The target is Rpb6, a subunit shared by the nuclear RNA polymerases of eukaryotes. The site is a mostly helical surface, with a nonpolar middle and charged residues around it.

Target sequence: MTKYEKARILGTRALQISMNAPVLVDLEGETDPLQIAIKELREKKIPLVVRRFMPDGWYEDWTCEELLQ

Starting minibinder: GVFSRPLVRGMRRVLKSPNVRRTFKKPLIYFFREVGADIDPVLSRRVVKLLEKAETAEDIIDALDETEGSSLARPLVNFVGDLVDFAEAMMNQ

A model of the two together, with the target as the first chain:
């Protein structure tokens, strides 16, 4: 997972959380949507896919879990 | 500026909500600290300082326009475009 892809996933998830999406981890007192998303990524719980474009213009969709291996 | 007219309109629309505006700033700061620092660390720190002080949608847009003509502009436009598209989709069910 590149730094750009990580930033995009975390930003998208933080926006979801700020708009009252269910949180998939134990908050342990954390209220900041970005920090919550970071915890979710660390625990491999983010339910988003990353679209990677190939050099030929085709794309592949990858789950966050697949990219973290 | 750095952004197309449609993207600026999208940013203004999503940033009207104070909660979205506050949340939107944090991924932008993360982007500059993580991605921008590899490309142009000096400009990235300057933009982070501007974003930390930003209170309005226009403050945020003006801070981001500091990247015009730099190596940060293209990856930033892609990043902001993705976030605005997502936020608009969530708001406009």
């Amino acid at each position: 997972m590149t730094k750009y892809e990580k930033a995009r996933i975390l930003g998208t998830r933080a926006l979801q959380i700020s708009m009252n999406a269910p949180v998939l981890v134990d908050l342990e007192g954390e209220t900041d949507p970005l920090q919550i998303a970071i915890k979710e990524l660390r625990e491999k719980k983010i339910p988003l896919v990353v679209r990677r474009f190939m050099p030929d213009g085709w794309y592949e969709d990858w789950t966050c879990e697949e990219l973290l291996q | 500026g750095v952004f197309s007219r449609p993207l600026v309109r999208g940013m203004r629309r999503v940033l009207k909500s104070p909660n979205v505006r506050r949340t939107f700033k944090k991924p932008l700061i993360y982007f500059f600290r993580e991605v921008g620092a590899d490309i142009d660390p000096v400009l990235s720190r300057r933009v982070v300082k501007l974003l930390e002080k930003a209170e309005t949608a226009e403050d945020i847009i003006d801070a981001l326009d500091e990247t015009e003509g730099s190596s940060l502009a293209r990856p930033l436009v892609n990043f902001v475009g993705d976030l605005v598209d997502f936020a608009e989709a969530m708001m406009n069910q």

Every structure and every effect on binding here comes from a computational prediction, and none has been measured.

The binder presents two helices. On helix 2, T23 rests against the target's A14, L15 and S18, while K26 and D38 form salt bridges with the target's D32 and K3. On helix 5, F79 and D82 meet the target's Y4 and R8, and L83, F86 and M90 follow the target's helix from G11 to M19.

## Mutant 1: T67V

We begin with T67V, which ties with the starting design in silico. Neither threonine nor valine at this helix 4 position makes lasting contact with the target, and T67 stays.

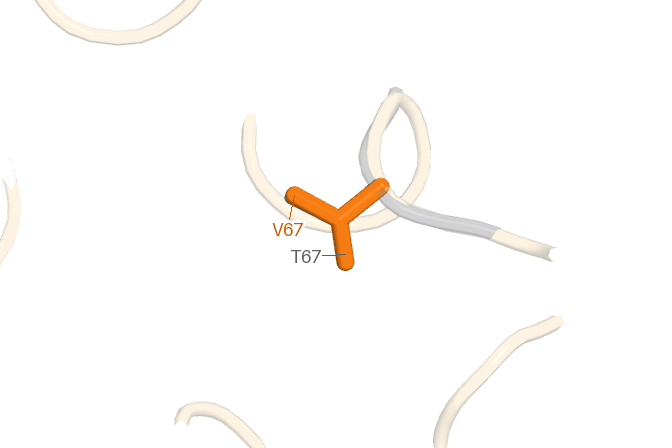
T67V, with the old side chain gray and the new one orange; target residues, blue in close-ups, are too distant to appear here. In every panel, a dashed line is a polar contact in that particular model; the text goes by what most predictions agree on, which may be fewer bonds.

## Mutant 2: E34G, F79H, D82L

Together, E34G, F79H and D82L underperform the start in silico by a wide margin. Originally, F79 lies against the target's Y4, A7 and R8, D82 bonds with Y4 and R8, and E34 grazes the target's K3. The mutant cannot be placed reliably and is dropped. Losing both a hydrophobic ring and a salt bridge could explain this, though we cannot separate the three mutations.

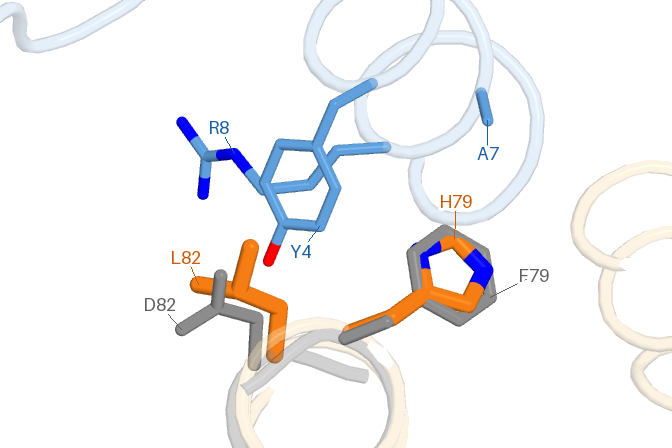
F79H and D82L, overlaid on the earlier pose, beside the target's Y4, A7 and R8.

## Mutant 3: N19H

N19H makes no real difference in silico. On helix 2, histidine preserves asparagine's hydrogen bond to the backbone of the target's S18 and adds some packing there, without evident benefit. We keep N19.

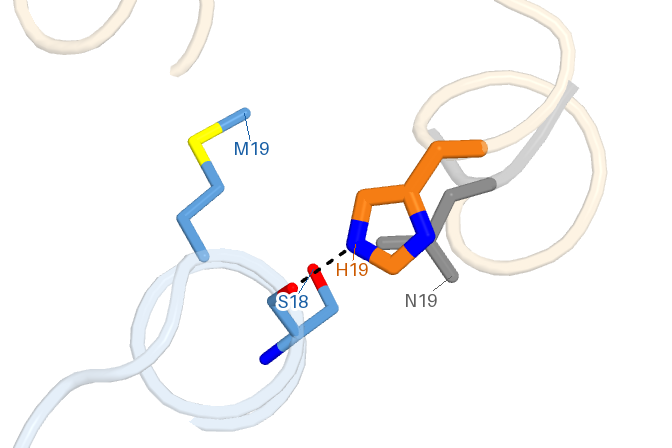
N19H near the target's S18 and M19.

## Mutant 4: F3L, F86V

With F3L and F86V, the binder outperforms the start in silico. Position 3 sits in a loop with no stable target contact, so F86V is the likelier cause. Phenylalanine touches the target's T12, L15 and Q16, and valine only T12. Perhaps the smaller side chain lets the helices settle better: the binder's T23 now reaches the target's P33, and its P75 backbone bonds to the target's Y4, although D82 packs less against the target's R8. This becomes the best design so far.

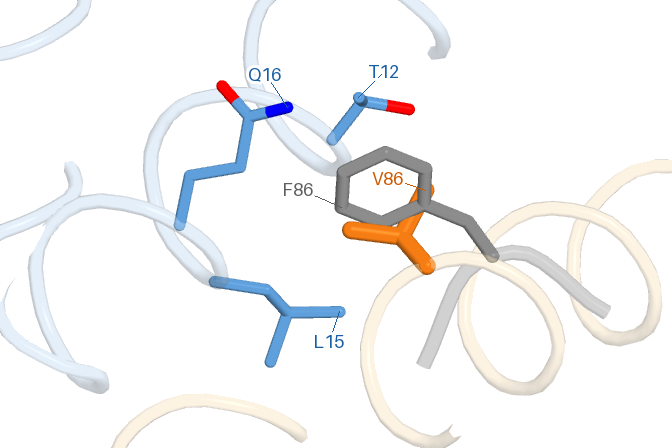
F86V with the target's T12, L15 and Q16.

## Mutant 5: P75Y, M91Q

The helix 5 pair P75Y and M91Q underperforms the best design so far in silico. Tyrosine adds packing against the target's Y4, while position 91 only brushes the target's M19 either way. Helix 2 gains some contacts and loses others, leaving no clear explanation. Neither mutation is kept.

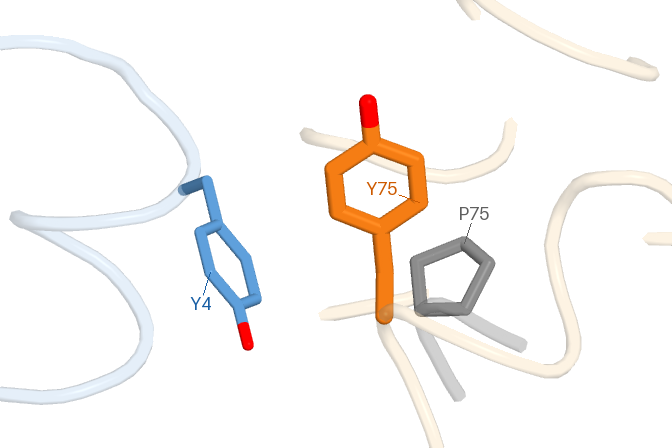
P75Y beside the target's Y4.

## Mutant 6: V20F, T23L, D82E

Next come V20F, T23L and D82E, which underperform in silico. F20 adds contact with the target's L15, and E82 retains the salt bridge to its R8. But where T23 meets the target's A14, L15, S18 and P33, leucine meets only S18, and two hydrogen bonds vanish elsewhere. The extra bulk may unseat helix 2, and we discard the set.

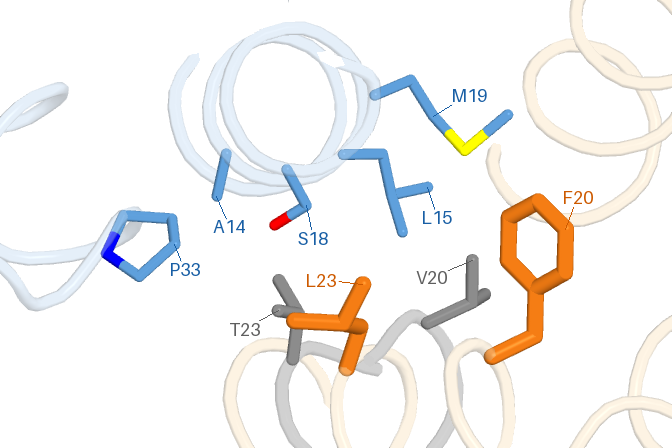
T23L and V20F among the target's A14, L15, S18, M19 and P33.

## Mutant 7: K26Y, Y30Q

In silico, K26Y with Y30Q underperforms the best design so far. Y26 still touches the target's L34 but has no charge to pair with its D32, and Q30 gives up the ring's packing against the target's A7 and L10. Either loss on helix 2 could matter, and both mutations are dropped.

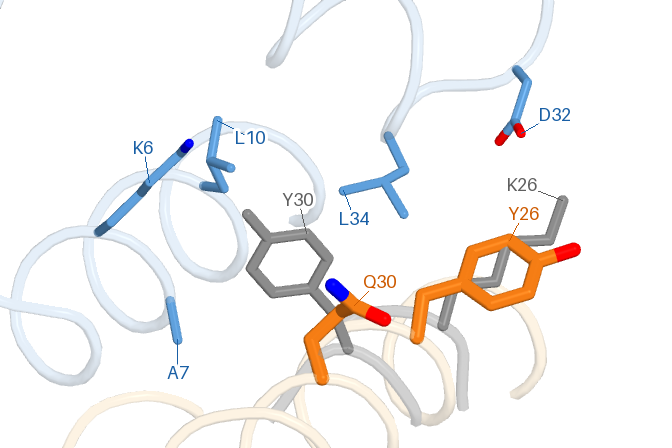
K26Y and Y30Q with the target's K6, A7, L10, D32 and L34.

## Mutant 8: G81E

G81E comes out level in silico and is not kept. Although it lies on helix 5, neither glycine nor glutamate steadily engages the target.

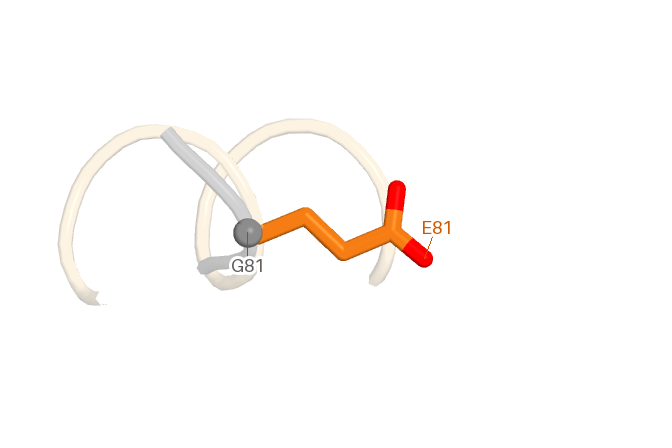
G81E, with no target residue near enough to draw.

## Mutant 9: E34L, D82E

Combining E34L and D82E gives a mutant that underperforms in silico. The new leucine packs against the target's K3 and glutamate still pairs with its R8, but the binder's F79 loses its backbone hydrogen bond to the target's Y4. Both mutants carrying D82E have fallen behind, so the longer acid may fit poorly, though neither tests it alone. We keep E34 and D82.

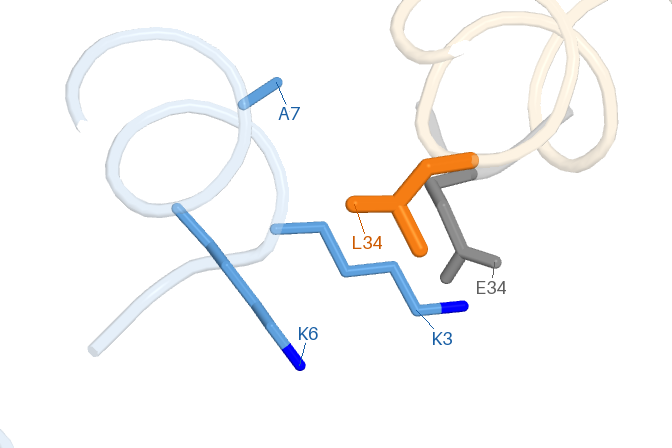
E34L near the target's K3, K6 and A7.

## Mutant 10: F24I, N78Y, M90S

The trio F24I, N78Y and M90S underperforms in silico and is set aside. Isoleucine loses most of F24's contact with the target's L15, and serine holds the target's M19 but no longer its Q16. Position 78 skims the target's Y4 before and after. Reduced nonpolar coverage is a plausible cause.

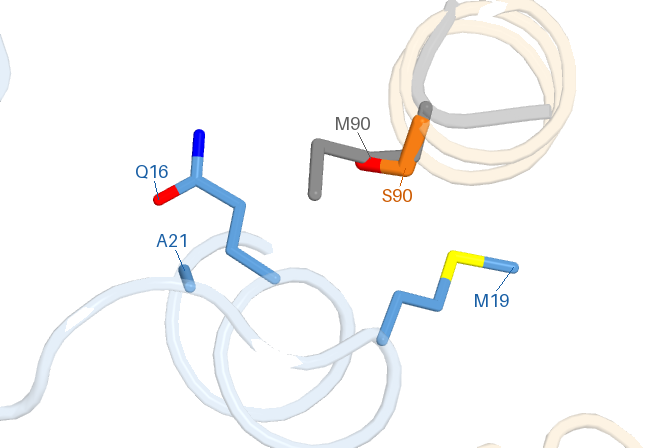
M90S with the target's Q16, M19 and A21.

## Mutant 11: A37G

A37G matches the best design so far in silico. This helix 2 position has no persistent target contact with or without its methyl group, and alanine stays.

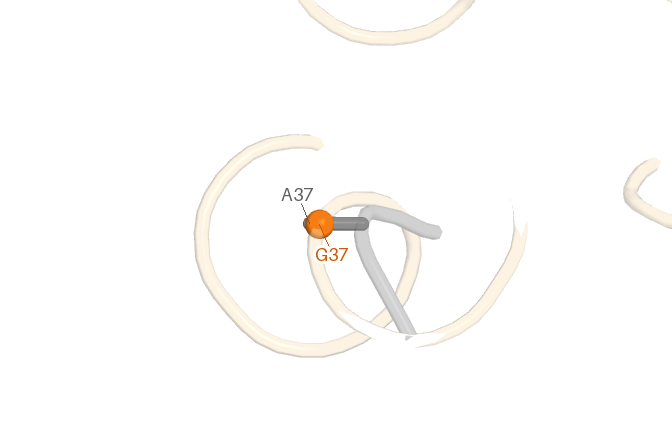
A37G, with no target residue within drawing range.

## Mutant 12: K26N, S71K, M90L

Now we make K26N, S71K and M90L, and the result outperforms the best design so far in silico. N26 replaces the salt bridge to the target's D32 with a hydrogen bond, while loop position 71 remains unengaged. L90 keeps the target's Q16 and M19 and adds its L15, which the binder's V86 now also reaches. Better coverage of this nonpolar patch may outweigh contacts lost by the binder's F24 and P75, but no mutation is isolated. All three carry forward.

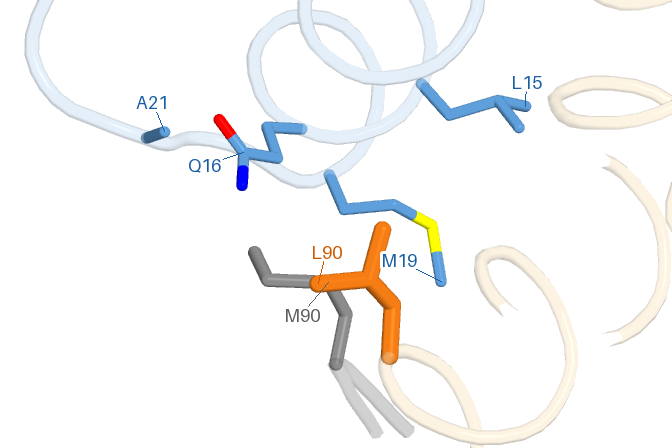
M90L with the target's L15, Q16, M19 and A21.

## Mutant 13: F31V, F79W

F31V plus F79W heavily underperforms in silico. Both original phenylalanines press against the target's Y4, so shrinking one while enlarging the other may disrupt an aromatic cluster. No dependable pose emerges to check that idea, and both phenylalanines stay.

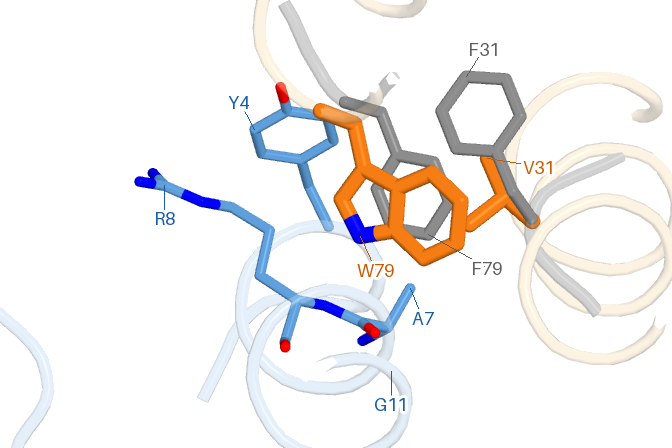
F79W and F31V with the target's Y4, A7, R8 and G11.

## Mutant 14: P27A

On its own, P27A outperforms the best design so far in silico, and we keep it. Proline sits against the target's G11, whereas alanine only grazes G11 and L34. The binder's D38 gains packing against the target's K3, and its N26 loses the target's L34. These contacts hardly explain the gain; possibly helix 2 benefits from alanine, which can donate the backbone hydrogen bond that proline cannot.

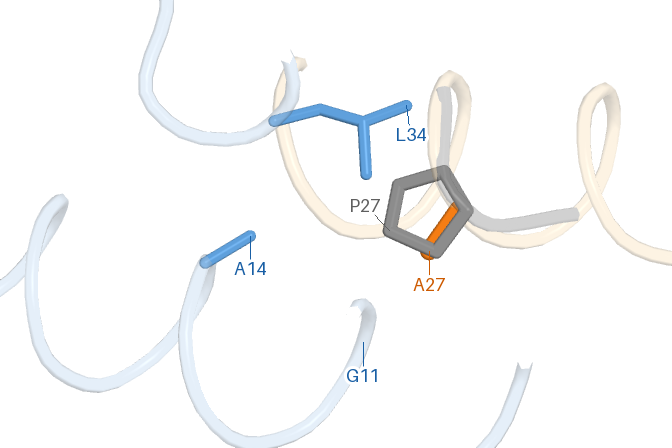
P27A near the target's G11, A14 and L34.

## Mutant 15: P75Y

P75Y returns alone and performs on a par with the best design so far in silico. Tyrosine turns a glancing contact with the target's Y4 into real packing, to no advantage, so P75 stays. This hints that M91Q contributed to mutant 5's setback, although the surrounding design has since changed.

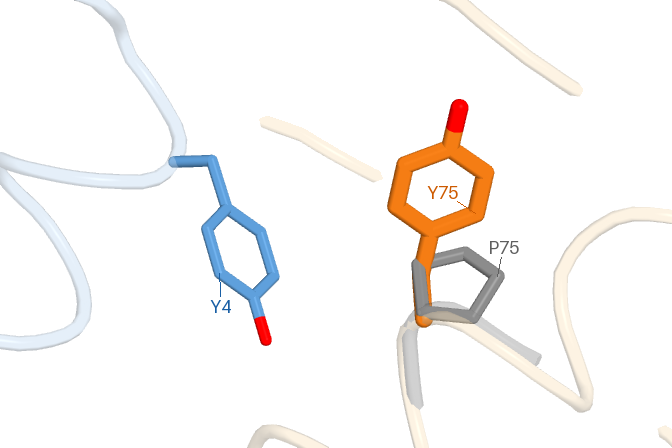
P75Y alongside the target's Y4.

## Mutant 16: F79W

By itself, F79W underperforms in silico and is dropped. Tryptophan retains the contacts with the target's Y4, A7 and R8 and adds a hydrogen bond to the A7 backbone. Yet the binder's D82 and V86 lose packing against the target's R8 and L15, suggesting that the larger ring displaces helix 5. The setback is smaller than mutant 13's, so F31V probably contributed there, though P27A is now present too.

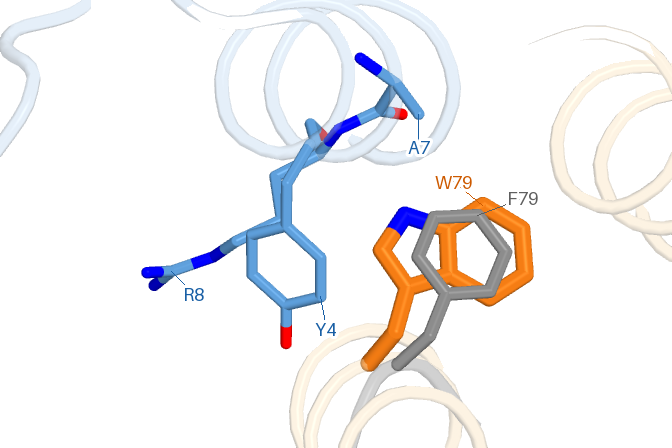
F79W with the target's Y4, A7 and R8.

## The resulting design

The overall best is mutant 14, carrying F3L, K26N, P27A, S71K, F86V and M90L. It far outperforms the start in silico, with a confidently predicted interface.

Its sequence: GVLSRPLVRGMRRVLKSPNVRRTFKNALIYFFREVGADIDPVLSRRVVKLLEKAETAEDIIDALDETEGSKLARPLVNFVGDLVDVAEALMNQ

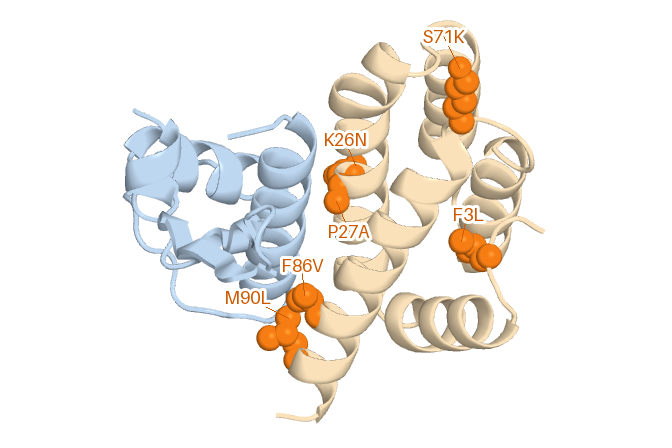
The final complex, with the target pale blue, the binder pale orange and side chains changed from the start as orange spheres.

So what does Rpb6 want? The predictions favor phenylalanines at binder positions 31 and 79 around the target's Y4, with Y30 covering the target's A7 and L10. Aspartates at 38 and 82 pair with the target's K3 and R8, and a hydrogen-bond donor at 26 serves its D32. Around the target's G11 and A14, they favor small residues, threonine at 23 and alanine over proline at 27. Around its L15, they favor the aliphatic set L83, V86 and L90.

They disfavor tryptophan at 79. More tentatively, since these mutations came in groups, they argue against enlarging 23, replacing D82, removing the rings at 30 and 31, or putting serine at 90. An added contact does not by itself mean better predicted binding.